The chemical problem at this site was its mixed character. A nonpolar helical face, which a binder could cover with greasy side chains, ran into an exposed strand rich in positive charge, where backbone pairing was available and a few acidic residues lay nearby. A binder had to serve both halves at once. The target was a BON domain-containing protein from Phenylobacterium, possibly a single domain of it, and the binder was a nanobody. Every structure here is a computed model, and every outcome is a predicted change in binding that nobody has measured.

Target sequence: MPELAIYPISDLRIRVEVQDRLRHTPGLDASDIEVKVDHCEVRLGGVVWSDADALRAVAVAVAVDGVKRVKNTLLVQAKRGGMGTGFLAP
Starting nanobody: QVQLVEYGGGSVQAGGYLRLSCVASGSISRPNFMGWYRQAPGKERELVASISSSGSTIYADSVKGRFTISRDNAKNTVYLQMNSLKPEDTAVYYCAALVLRDGYYVYWGQGTQVTVSS

Computed backbone of the complex, before any changes:
């Protein structure tokens, strides 16, 4: 059975659960958050809109059973007048 | 080698108050975050409140205005003042500490029961 790979089931469960919880967290836009899990370490990448959102994403990942470490590599983009209100910006 | 010890749990009537505390000891330097999570029977563990070493806080929407988190960095201790308690606050409350090294390492306490009777 040389081609049979054994994947850590705990890492797969952790990734799915973190993704699901982020998606269902009130007030958090998780659409641009990427979740990777390796050896019970969660890596959060992608984009959020505030430092508070980044901290909440970390806190959500921490709550998942079996998580040993969380790496936050989220890029925090500040909303500036050009995104939703560019017509009104000087 | 890292230990988190919670106290202050117990039973109280609705509208009452409790104060939880959690002391981090062992080979742990000032945690970047300390906080409280809770788990009610049949539910997933959820964030209640978290506080950074610089004093920045986040709260679950369900506890804003009723609960206050604070910390004493010199003692590696976090506190949760819980006012206006409701039956839905009934849960096991867990202390957590996040230490930044290569990523945030997570350490948990054993949990303390909080029961709010109507």
């Amino acid at each position: 059975m040389p081609e049979l790979a054994i994947y850590p089931i705990s890492d797969l469960r952790i990734r799915v659960e973190v993704q699901d919880r982020l998606r269902h967290t009130p007030g958090l836009d998780a659409s641009d958050i990427e979740v990777k899990v390796d050896h019970c370490e969660v890596r959060l990448g992608g984009v959020v809109w505030s430092d508070a959102d980044a901290l909440r994403a970390v806190a959500v990942a921490v709550a998942v059973d079996g998580v040993k470490r969380v790496k936050n590599t989220l890029l925090v983009q500040a909303k500036r007048g050009g995104m939703g209100t560019g017509f009104l910006a000087p | 080698q890292v230990q988190l010890v919670e106290y202050g749990g117990g039973s109280v009537q609705a509208g009452g108050y409790l104060r939880l505390s959690c002391v981090a000891s062992g080979s742990i330097s000032r945690p970047n975050f300390m906080g409280w999570y809770r788990q009610a029977p049949g539910k997933e563990r959820e964030l209640v409140a978290s506080i950074s070493s610089s004093g920045s806080t986040i709260y679950a929407d369900s506890v804003k205005g009723r609960f206050t988190i604070s910390r004493d960095n010199a003692k590696n201790t976090v506190y949760l003042q819980m006012n206006s308690l409701k039956p839905e606050d009934t849960a096991v409350y867990y202390c957590a500490a996040l230490v930044l090294r290569d990523g945030y390492y997570v350490y948990w306490g054993q949990g303390t029961q909080v029961t709010v009777s109507s």

Numbering runs sequentially along each chain and follows no antibody scheme. In the starting model, the binder's F33 (CDR1) and I58 (CDR2) packed on target L55, while its L98 and V106 (both CDR3) packed on target V62. CDR3 also ran beside the target strand: binder Y104 paired backbone to backbone with target V70, and binder D102 and Y105 both engaged target R69. This design was the first parent.

The first mutant carried Y59I/L98F, in CDR2 and CDR3. Predicted affinity fell, and the parent stayed. Y59 had offered a backbone H-bond to target R56, and L98 had packed on target V62. The model could not place either new side chain with confidence. Phenylalanine is bulkier than leucine and may have fitted poorly against V62, but the two mutations were never separated.

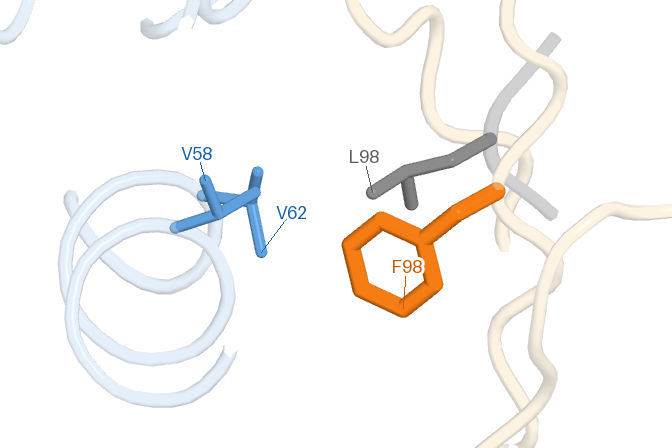
Binder L98F, with the old leucine in gray, the new phenylalanine in orange and target residues V58 and V62 in blue. These views use one predicted model apiece and draw its polar contacts as dashes; the discussion ignores those that don't recur across predictions.

Next came I58L/D102E, again pairing CDR2 with CDR3. Predicted affinity was essentially unchanged, so the parent was kept. L58 packed on target R56 where I58 had packed on target L55. E102 kept the backbone H-bond to target R69 but lost the salt bridges that D102 had made with target R69 and K71. Those salt bridges may have counted for little in the prediction, or the change at 58 may have offset their loss.

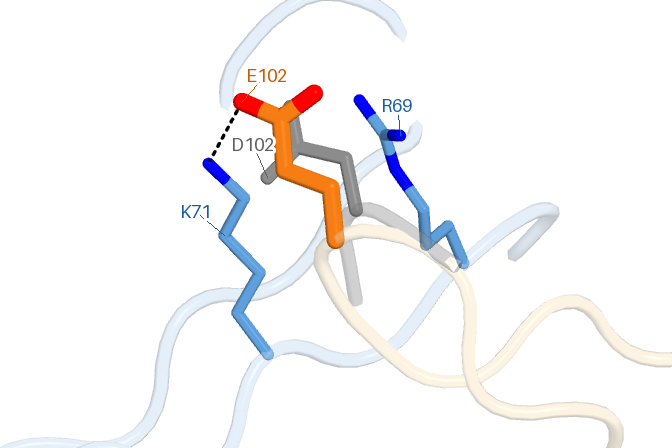
Binder D102E beside target residues R69 and K71.

Y104P changed a single residue in the middle of CDR3. It was computed to be strongly unfavorable, and the parent stood. Y104 had packed on target V58 and paired its backbone with that of target V70; no reliable placement emerged for P104. Proline is generally a poor fit for strand-like backbone pairing, which probably contributed, along with the loss of the aromatic ring.

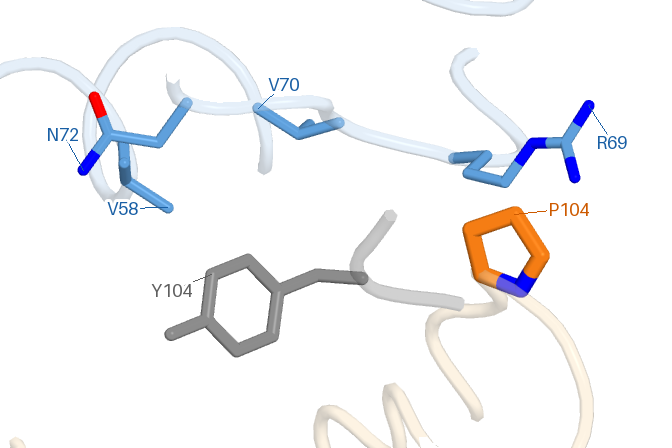
Binder Y104P laid onto the earlier design's pose, with target residues V58, R69, V70 and N72.

The D102L/V106N mutant altered both ends of the CDR3 stretch that lay on the target. Predicted affinity fell sharply, and neither mutation was kept. D102 had held target R69 and K71 through its charge, and V106 had packed on target V62. Neither replacement was confidently placed. The pair took a negative charge away from a basic patch and set a polar amide against a nonpolar residue, a plausible double cost that this mutant could not apportion.

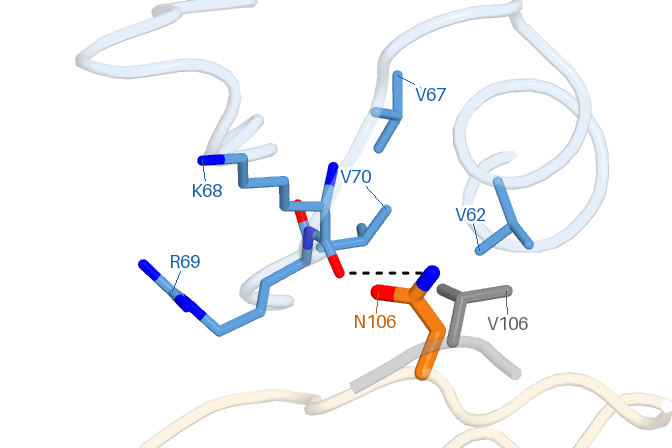
Binder V106N with target residues V62, V67, K68, R69 and V70.

G103V, also in CDR3, gave a side chain to a position that had none. Predicted affinity rose by a large margin, and the mutant became the new parent. G103 had made only marginal contact with target R69, V70 and K71, whereas V103 packed on target E41, R69 and K71. Binder Y104 now packed on target V70 as well, though Y105 gave up its H-bond to target R69. The added nonpolar surface was the likely source of the gain, since this mutation was tested alone.

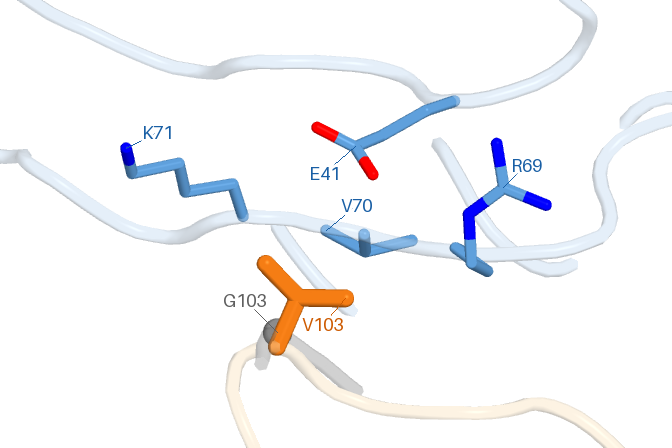
Binder G103V with target residues E41, R69, V70 and K71.

Y104K returned to the center of CDR3. The mutation was expected to hurt badly, and the parent was retained. Y104 had paired with the backbone of target V70 and packed on its side chain; K104 had no trustworthy placement. A charged, flexible lysine is a weak substitute for an aromatic ring against valine, which would fit the fall.

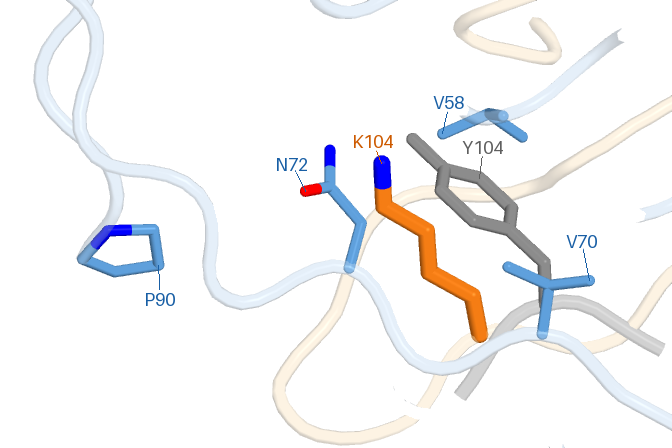
Binder Y104K with target residues V58, V70, N72 and P90.

The Y59Q/L98R mutant revisited two positions in CDR2 and CDR3. Predicted affinity dropped steeply, leaving the parent in place. The contacts at stake were the backbone H-bond from Y59 to target R56 and the packing of L98 on target V62, and the model was unsure of both replacements. A positive charge facing V62 was probably costly, although the share due to Y59Q is unknown.

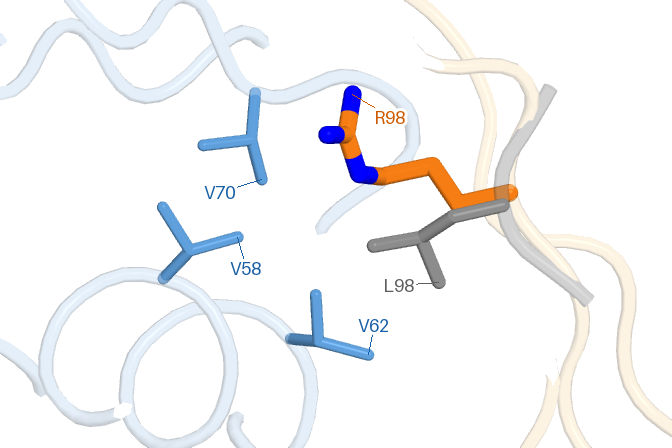
Binder L98R laid onto the earlier design's pose, with target residues V58, V62 and V70.

I58Q/V103R put polar chemistry into CDR2 and CDR3 together. The pair was computed to be highly unfavorable, and the parent held. Q58 hardly met target L55 and R56, where I58 had packed on both. R103 still packed on target E41, R69 and K71 and formed a salt bridge with E41, but it also brought its positive charge close to R69 and K71. The whole pose shifted, costing contacts from binder R45, L47 and Y59. Charge repulsion at 103 may have outweighed the new salt bridge.

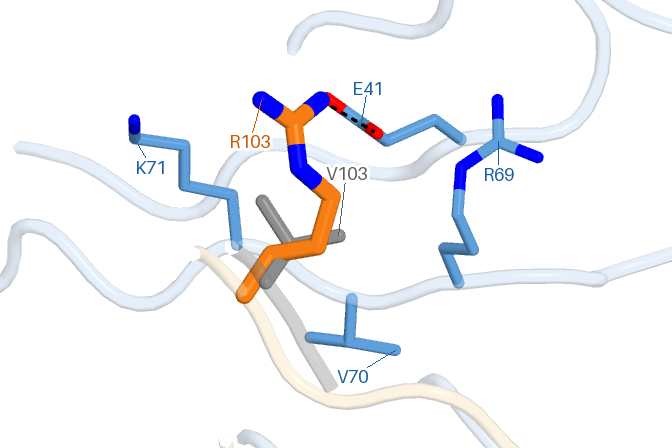
Binder V103R with target residues E41, R69, V70 and K71.

I58V/V103T touched the same two positions with smaller side chains. Predicted affinity rose, and both mutations passed into the new parent. V58 packed on target A52, L55 and R56. T103 packed on target R69 and made an H-bond to target E41. Binder F33 gained packing on target V58, A59 and V62, while binder E44 and R45 lost their contacts with target R21. Threonine can pair a small nonpolar surface with a hydroxyl, which seems to suit this mixed spot, but the gain belongs to the pair.

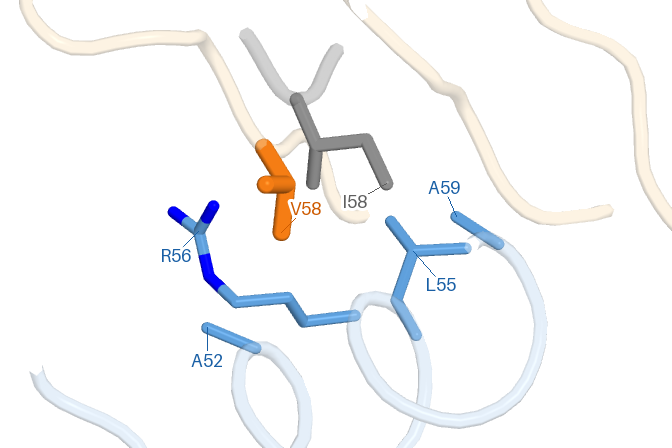
Binder I58V with target residues A52, L55, R56 and A59.

L98D placed an acid at the CDR3 position that packed on target V62 and V70. Predicted affinity fell heavily, and the parent was unchanged. No dependable placement was found for D98. With only this mutation in play, the likeliest reason is that a negative charge was a bad match for two valines.

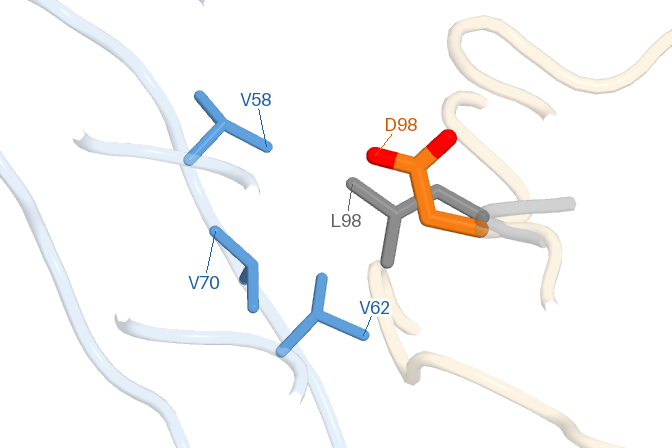
Binder L98D laid onto the earlier design's pose, with target residues V58, V62 and V70.

L98V/Y104Q trimmed one CDR3 side chain and made another polar. This was expected to hurt considerably, and the parent remained. L98 had packed on target V62 and V70, and Y104 had paired with the V70 backbone; neither new residue was placed with confidence. Both mutations reduced nonpolar surface near those valines, a possible cause, but their effects cannot be told apart.

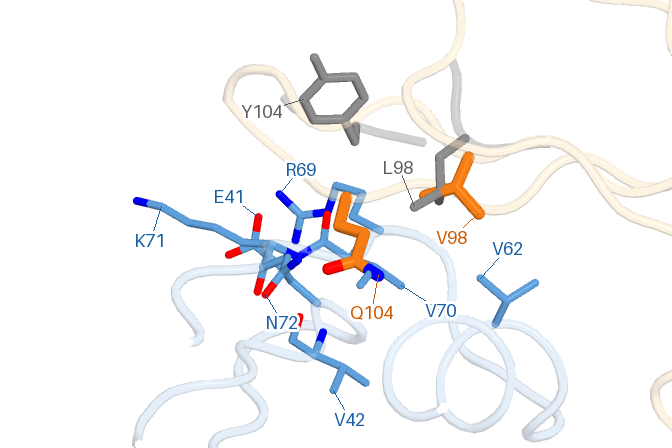
Binder L98V and Y104Q laid onto the earlier design's pose, with target residues E41, V42, V62, R69, V70, K71 and N72.

Y105A cut a CDR3 tyrosine back to a methyl group. The result was a large predicted loss, so the parent stayed. Y105 had packed on target R69, while A105 only grazed target K68 and R69. Binder T103 also lost its H-bond to target E41 and its packing on R69. The salt bridge between binder E44 and target R21 returned, and Y104 packed on target V70 and K71, evidently too little to compensate. The lost aromatic surface over arginine is the simplest explanation.

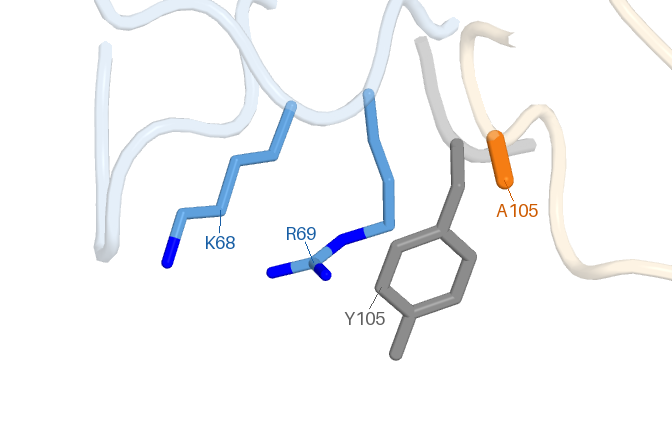
Binder Y105A with target residues K68 and R69.

S50R exchanged a small CDR2 residue for a long, charged one. Predicted affinity fell far below the parent's, and the mutation was dropped. S50 had packed on target L55; the model could not settle R50. A bulky positive side chain was probably unwelcome beside leucine, with target R56 close by.

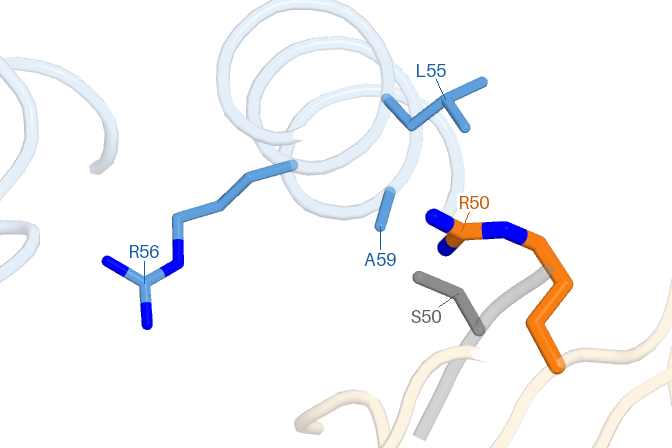
Binder S50R with target residues L55, R56 and A59.

S56I/V99I introduced isoleucine in both CDR2 and CDR3. Together the mutations were computed to be favorable, and both were carried forward in the new parent. S56 had scarcely met target D51 and L55, whereas I56 packed on target D51, A52 and L55. Position 99 had no steady target contact before or after. The new nonpolar packing at 56 is the more visible explanation, but V99I could have contributed indirectly.

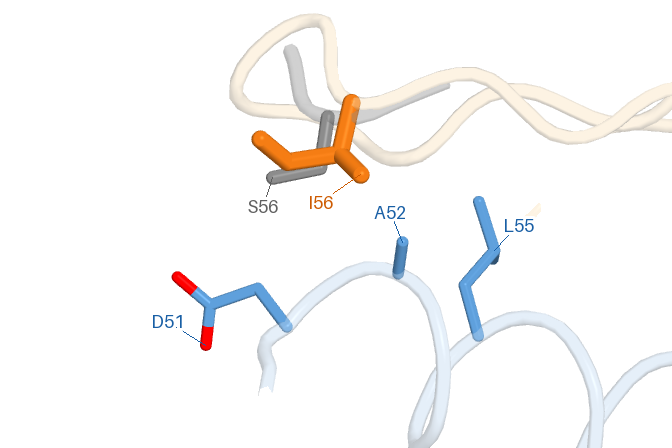
Binder S56I with target residues D51, A52 and L55.

I28T made a CDR1 residue more polar. Predicted affinity barely moved, and the parent kept I28. Neither side chain had a steady contact with the target, which fits the flat result.

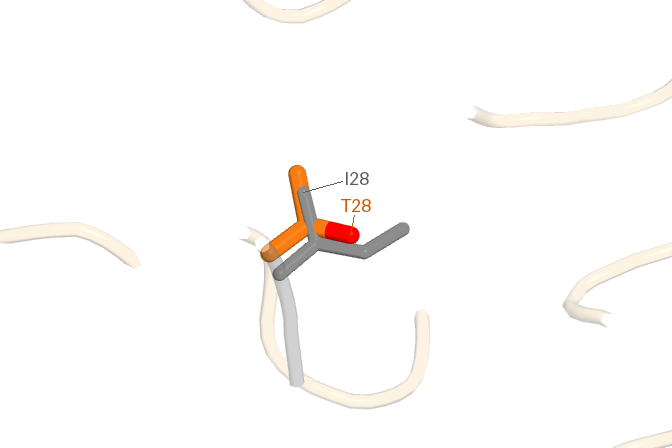
Binder I28T, with no target residue close enough to be drawn.

F33I replaced an aromatic CDR1 residue with a branched aliphatic one. Predicted affinity rose, and the mutant became the parent. F33 had packed on target L55, V58, A59 and V62; I33 kept only L55. Elsewhere, binder Y37 packed on target A59, and R45 regained H-bonds to target R21 and the backbone of A63, while L98 and W108 each lost a contact. The smaller side chain may have let the framework sit closer, but the contacts do not settle the matter.

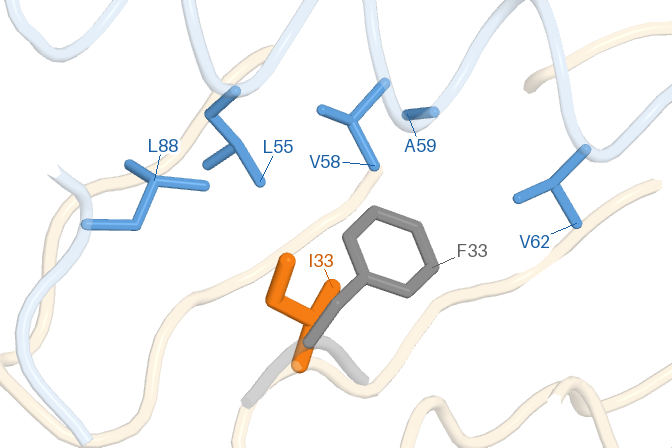
Binder F33I with target residues L55, V58, A59, V62 and L88.

That last mutant was the overall best, predicted to bind far more strongly than the starting nanobody. It carried F33I, S56I, I58V, V99I and, at position 103, threonine in place of the original glycine.

Final nanobody: QVQLVEYGGGSVQAGGYLRLSCVASGSISRPNIMGWYRQAPGKERELVASISSSGITVYADSVKGRFTISRDNAKNTVYLQMNSLKPEDTAVYYCAALILRDTYYVYWGQGTQVTVSS

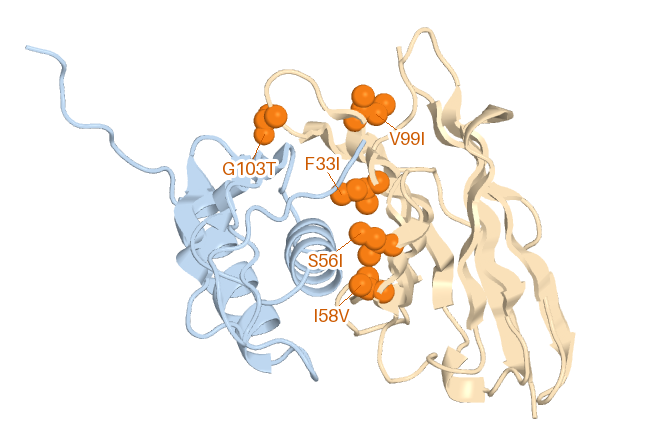
The whole final complex, with the target in pale blue, the binder in pale orange and the side chains that differ from the start as orange spheres.

For this target, the predictions favor a binder that treats the two halves of the site differently. Against the helix, around target A52, L55 and V62, they favor compact nonpolar side chains: isoleucine at 33, valine at 58 and probably isoleucine at 56, though the last two gained only alongside other mutations. Position 50 should stay small, since arginine there was strongly disfavored. Leucine was the best residue seen at 98. Aspartate alone was heavily penalized there, while phenylalanine, arginine and valine failed only in company.

Along the strand, tyrosine is favored at 104, where proline and lysine each failed alone, and at 105, where alanine lost the packing on target R69. Position 103 rewards a modest side chain: valine clearly beat glycine, threonine did well with I58V, and arginine, tested with I58Q, fared badly near target R69 and K71. An acid at 102 and valine at 106 remain sensible choices, but only paired mutations tested them. The main things to avoid are charge against the valines, extra positive charge beside the basic strand, and loss of the CDR3 tyrosines.